# Substitutions in a minibinder for 4a-hydroxytetrahydrobiopterin dehydratase

The target is 4a-hydroxytetrahydrobiopterin dehydratase from unclassified Crocinitomicaceae.

Target sequence: MNDSELYKFLNKYNWEIIENQIYKKFIFQNFSKATKFYNLIADEADKKNHHPKVISSYNKLEVFLTTHDEEEITYKDIELGITISNLFNNNYDE

Starting binder: NEEPTVAQLEGLSPEEQIRVIRRQIAEFRRQLERIARGEGLPYDAEDTRILIAFYEREVRKLERVAAQ

Backbone model:
Amino acid sequence: MNDSELYKFLNKYNWEIIENQIYKKFIFQNFSKATKFYNLIADEADKKNHHPKVISSYNKLEVFLTTHDEEEITYKDIELGITISNLFNNNYDE
Amino acid sequence: NEEPTVAQLEGLSPEEQIRVIRRQIAEFRRQLERIARGEGLPYDAEDTRILIAFYEREVRKLERVAAQ
């Protein structure tokens, strides 16, 4: 059980747990910036062979990560979550 | 480049998956040593420790599967 490490991730990067998924909403200046960030996510997801659920609403992206065949949050979710968070902080510093 | 990564575990036996995941854990541990020496790396020390913990959890799950 690594609940402490999960909460370290959640607190460090401001993600939430929703129904066995980690979740974060990202807000951008405009649609173009949100679209560009989605493409960065897509590239990393393909490299890691692990893909999020994403809801795109104008300047907002809602990102959900879970490992469906295990019905839990695994290293795949955390690693991609860390990567996505660092992409946002490094490219969209707000 | 010829060896599978953690992104390429599909189709491998549990024993092969454990080897790949342990190799990645070893790389993360070497990364912690490099960070301690002040070298910049893709993950900071806290992130690297979080990842090690989750990768080790996955190894333990696979070991249980392999023992069955």

All structures and binding effects here are computed rather than measured, and may be mistaken.

## Y43E + F54Q + K61H

The binder's loop residue Y43 rests on target I82. In its second helix, F54 lies against target E5, L6, T74, Y75 and I78, and K61 forms salt bridges with target E70 and E72. Is Y43E + F54Q + K61H predicted to bind more tightly or more loosely than the starting template?

Far more loosely, with no reliable placement on the target. Losing both aromatic rings and a positive charge could explain this, though no substitution can be singled out.

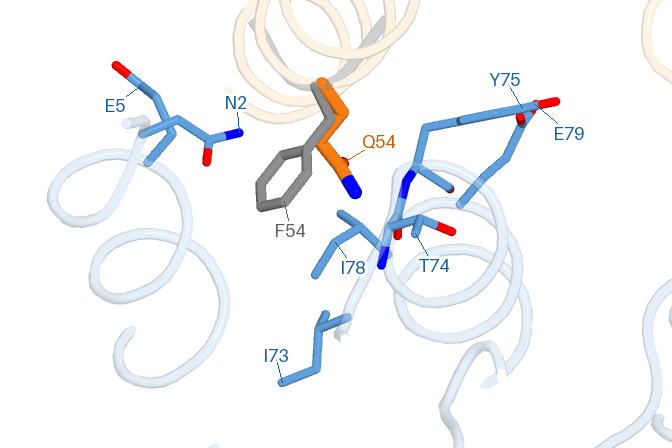
F54Q, laid onto the earlier pose, near target E5, Y75 and I78, with the old side chain gray, the new one orange and target residues blue. These views use one predicted model apiece and draw its polar contacts as dashes; the text goes by what most predictions agree on, which may be fewer bonds.

## R57H

R57, in the second helix, touches target N2 and hydrogen-bonds to the backbone of target I73. Does R57H help predicted binding, hurt it, or leave it alone?

It is about neutral, so the template stays. Histidine instead touches target M1 and bonds to its backbone, apparently an even trade.

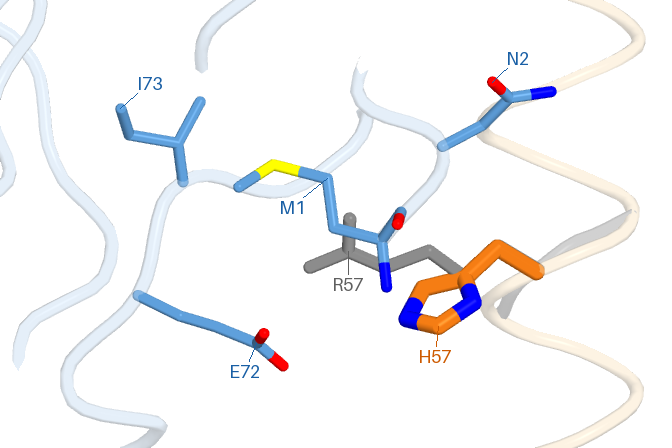
R57H with target M1, N2 and I73.

## D47E

D47, in the second helix, forms a salt bridge with target K12, hydrogen-bonds to target Y13, and sits against Y13 and I82. On predicted binding, is D47E one to keep or toss?

Toss; it worsens. Glutamate bonds to target Y13 and N86, but merely touches K12. The extra methylene probably carries the charge out of position for the salt bridge.

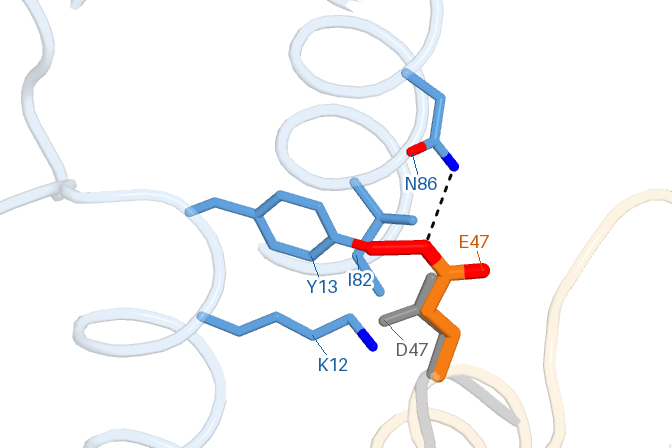
D47E with target K12, Y13, I82 and N86.

## F54L

F54 sets its ring among target E5, L6, T74, Y75 and I78. Before F54L goes on an order sheet, is it expected to hurt binding?

No, it is predicted to help, and this candidate becomes the template. Leucine keeps target E5, Y75 and I78, leaves L6 and T74, and reaches M1. Elsewhere, binder Y43 gains a hydrogen bond to target T83, and binder E58 no longer crowds the like-charged target E70. A smaller hydrophobic side chain may let the helix settle more comfortably.

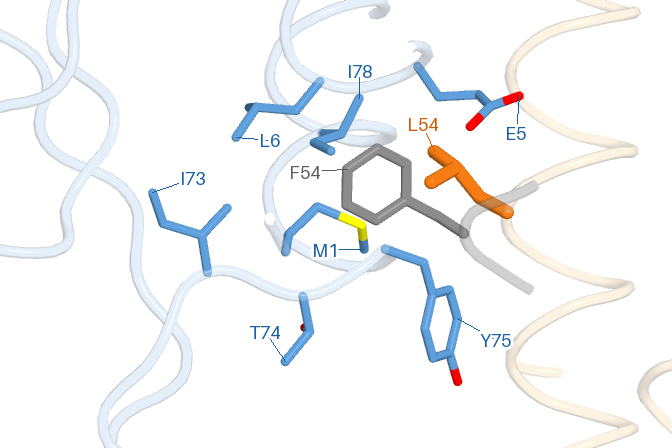
F54L with target M1, E5, Y75 and I78.

## Y43F

In the new template, Y43 leans on target I82 and hydrogen-bonds to target K48 and T83. Is the Y43F candidate modelled as a stronger or a weaker binder?

Neither, and the template is unchanged. Phenylalanine keeps the I82 contact without the hydrogen bonds, suggesting that the hydroxyl adds little.

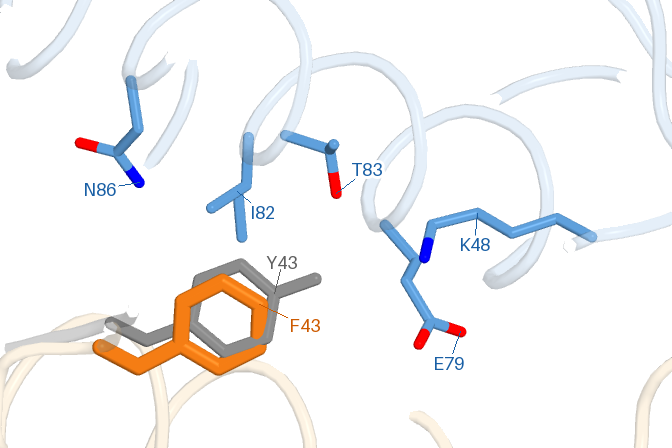
Y43F with target K48, I82 and T83.

## R57Q

R57 now lies against target M1. Is complex formation predicted to be favored or disfavored by R57Q?

Neither, so arginine remains. Glutamine only grazes target N2 and E5, which implies that neither the charge nor the M1 contact matters much.

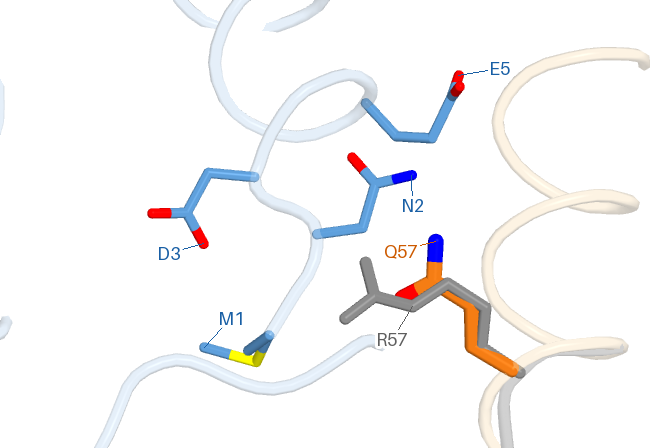
R57Q with target M1, N2 and E5.

## A7W + D47W + R57Y

Binder A7, in a loop, touches target K48 and makes a backbone hydrogen bond to target N49. D47 pairs with target K12 and bonds to Y13 and N86, while R57 touches target M1. Is A7W + D47W + R57Y a tighter or looser predicted binder than the template?

Much looser, and it is dropped. W7 spreads over target K48, H50, K76 and E79 but loses the N49 bond. W47 keeps only nonpolar contact with target Y13 and I82, and Y57 touches target M1 and N2. Added bulk seems a poor replacement for well-placed polar bonds, though the three effects cannot be separated.

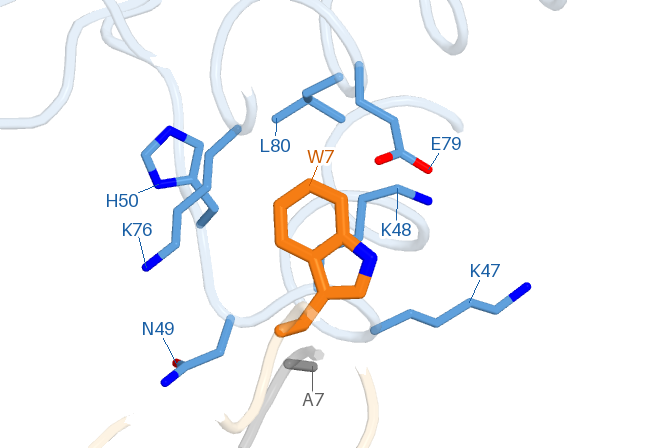
A7W with target K48, N49, H50, K76 and E79.

## D47N

D47 holds target K12 by charge and target Y13 and N86 by hydrogen bonds. How does D47N rate in the prediction: helpful, harmful or neutral?

Harmful, so aspartate stays. Asparagine is nearly the same shape and bonds to target K12 and Y13, but cannot form a salt bridge. Together with D47E, this suggests that both charge and length matter.

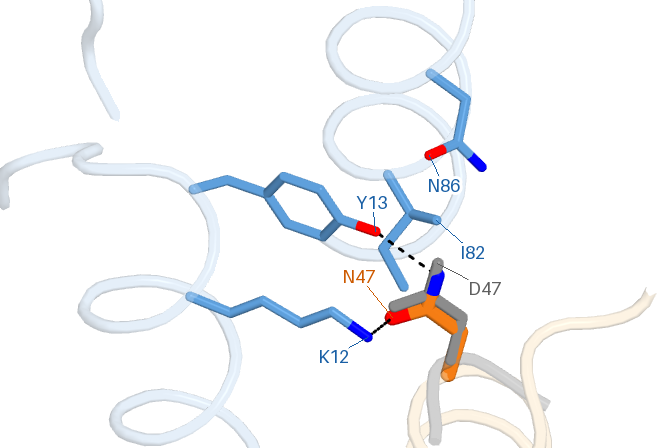
D47N with target K12, Y13 and N86.

## D47A + L51Y + R57K

Along the second helix, D47 pairs with target K12, L51 lies on target E79 and I82, and R57 meets target M1. Going by predicted binding, keep or toss D47A + L51Y + R57K?

Toss; it is far worse, and no dependable pose emerges. Removing the carboxylate is a likely contributor, and tyrosine may crowd leucine's site, but neither is isolated here.

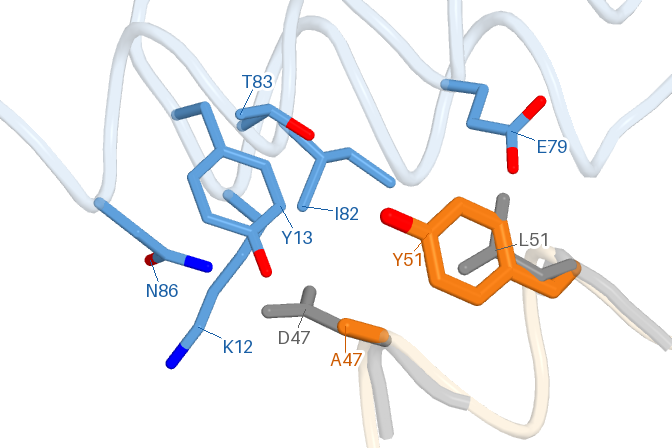
D47A and L51Y with target K12, Y13, E79 and I82.

## I50Y

I50, in the second helix, contacts target E5 and K8. Would ordering I50Y mean a loss of predicted binding?

Yes, it suffers, and isoleucine stays. Tyrosine bonds to the backbone of target E5 and reaches target F9, I78 and I82, while binder A53 loses touch with E5. The richer contacts do not explain the decline; perhaps the ring is too bulky.

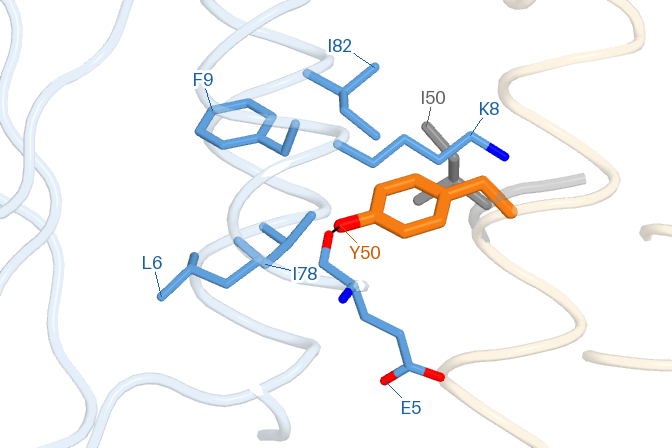
I50Y with target E5, F9, I78 and I82.

## R57N

R57 rests on M1, the target's first residue. Which better describes R57N in the model, stronger or weaker than the template?

Neither, and it is not adopted. Asparagine just brushes target M1 and N2. With histidine and glutamine also neutral, this position looks tolerant.

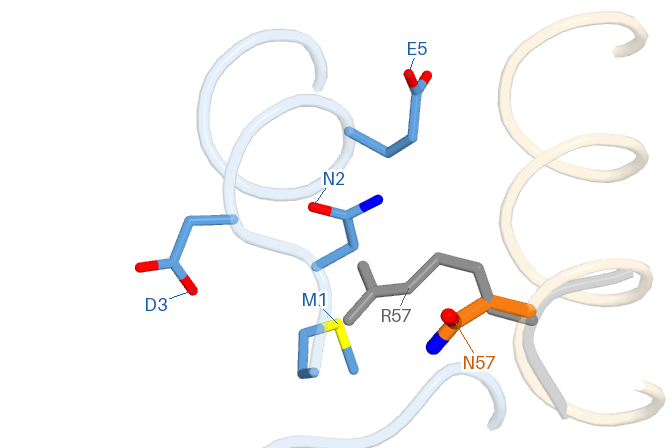
R57N with target M1 and N2.

## D44E

Binder loop residue D44 forms a salt bridge with target K12. Does the prediction favor or disfavor complex formation with D44E?

Neither, so the template stands. Glutamate makes no lasting target contact. The bridge may be dispensable because binder E46 and D47 also pair with that lysine.

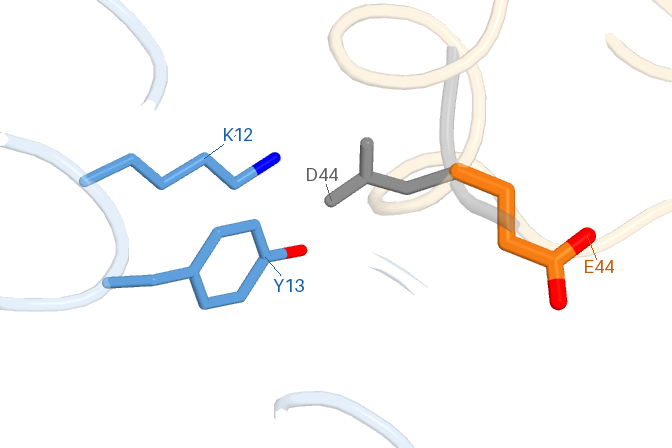
D44E with target K12 and Y13.

## A7L + E46D + L51N

A7 sits against target K48 and N49, E46 in the second helix pairs with target K12, and L51 covers target E79 and I82. Should A7L + E46D + L51N be expected to bind more tightly or more loosely?

Far more loosely in the model, which finds no convincing pose, so it is discarded. Putting polar asparagine against I82 is one plausible cause, but the larger loop residue or shorter acid could also contribute.

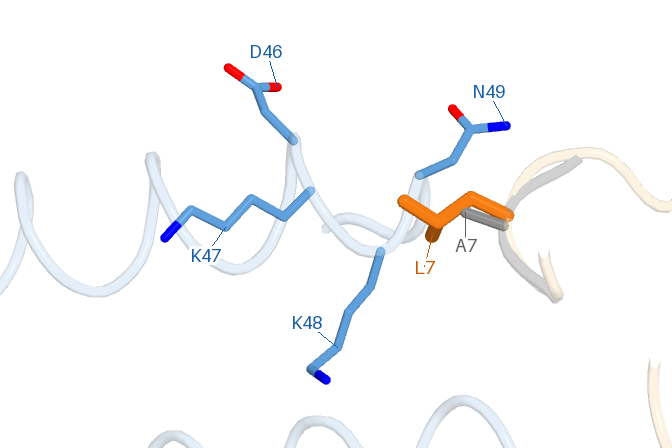
A7L, laid onto the earlier pose, near target K48 and N49.

## D47F + I50Y + Y55F

D47 engages target K12 and Y13, and I50 touches target E5 and K8. Further along the helix, Y55 lies on target Y75 and hydrogen-bonds to target E79. Is D47F + I50Y + Y55F predicted to help, hurt or do nothing?

It hurts greatly and is set aside. The binder adopts a different pose, with F47 on target M1, N20, E72 and I73, Y50 on target D3, and F55 on target L10 and I17. Losing polar groups may remove what orients the helix, and I50Y is already unfavorable alone.

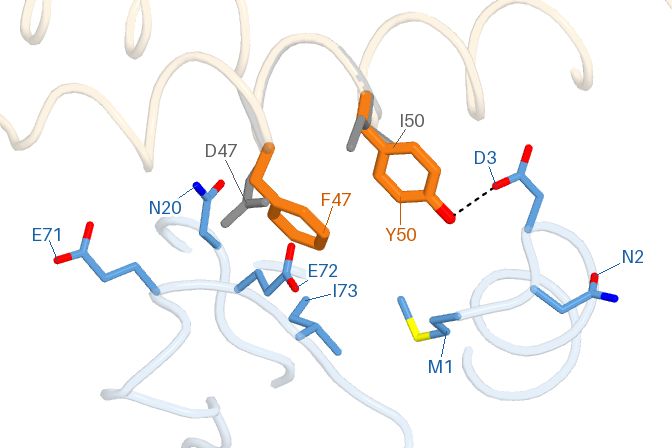
D47F and I50Y, with the old binder laid onto the new pose, near target M1, D3, N20, E72 and I73.

## P42K + Y43F + A53V

In the binder's loop, P42 skims target N86, and Y43 contacts target K48, I82 and T83. In the second helix, A53 touches target E5. For predicted binding, is P42K + Y43F + A53V a keep or a toss?

Keep; it improves and becomes the template. K42 forms a salt bridge with target E44, despite the like-charged target K48 nearby. F43 stays on target I82 and V53 on target E5. Since Y43F alone is neutral, the gain may come from the new bridge, valine's larger surface, or the combination.

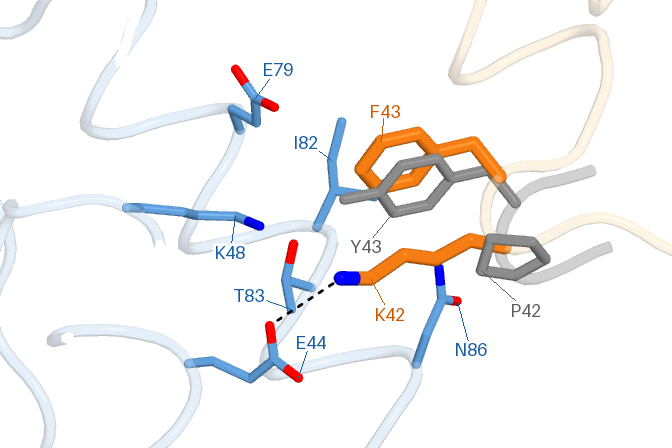
P42K and Y43F with target E44, K48 and I82.

## E10D

Binder loop residue E10 has no persistent target contact. If E10D is ordered, is binding expected to suffer?

No, it is essentially neutral, and the template is retained. Aspartate scarcely reaches target N49, probably too little contact to matter.

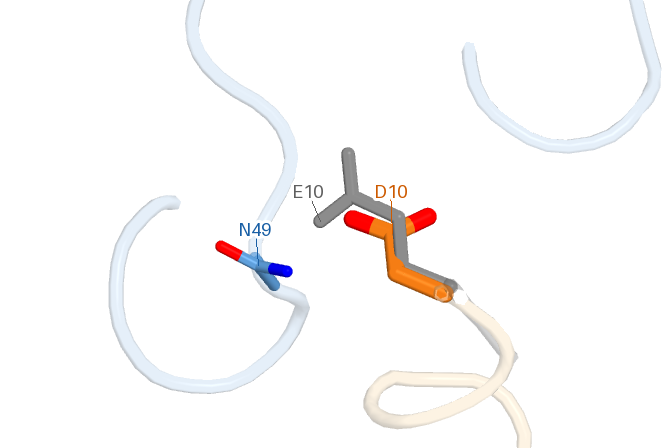
E10D with target N49.

## What this target wants from a binder

The best design carries P42K + Y43F + A53V + F54L and is predicted to bind far better than the start.

Final binder: NEEPTVAQLEGLSPEEQIRVIRRQIAEFRRQLERIARGEGLKFDAEDTRILIVLYEREVRKLERVAAQ

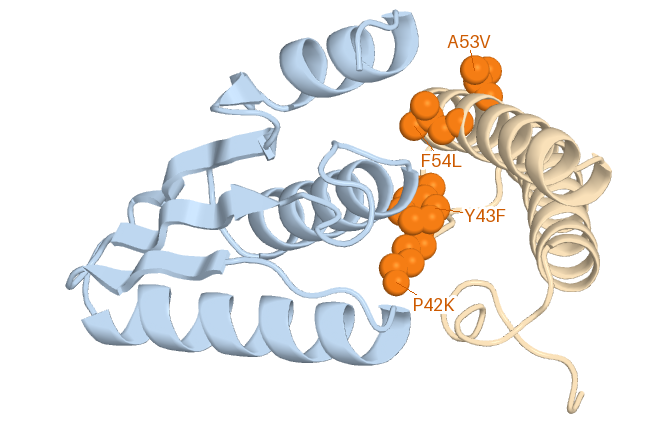
The whole final complex, with the target pale blue, the binder pale orange and side chains that differ from the start as orange spheres.

The predictions favor a helix with moderately sized hydrophobic side chains: binder I50 against target E5 and K8, L51 against E79 and I82, and L54 against E5, Y75 and I78. They also favor aspartate at binder position 47, short and charged enough to pair with target K12 while bonding to Y13.

Around these, the best model has binder K42 pairing with target E44, F43 on target I82, and V53 on target E5. It retains binder A7 by target K48 and N49, E46 by K12, Y55 by Y75 and E79, and K61 by E70 and E72, although none of those four is tested alone. Binder positions 10, 44 and 57 tolerate the single substitutions tried, and position 43 accepts either tyrosine or phenylalanine.

The predictions argue against lengthening or neutralizing binder D47, placing tyrosine at 50, or keeping phenylalanine over leucine at 54. Polar residues at 51 or 54 and bulky ones at 7 appear only in combinations that fare badly, so they warrant caution.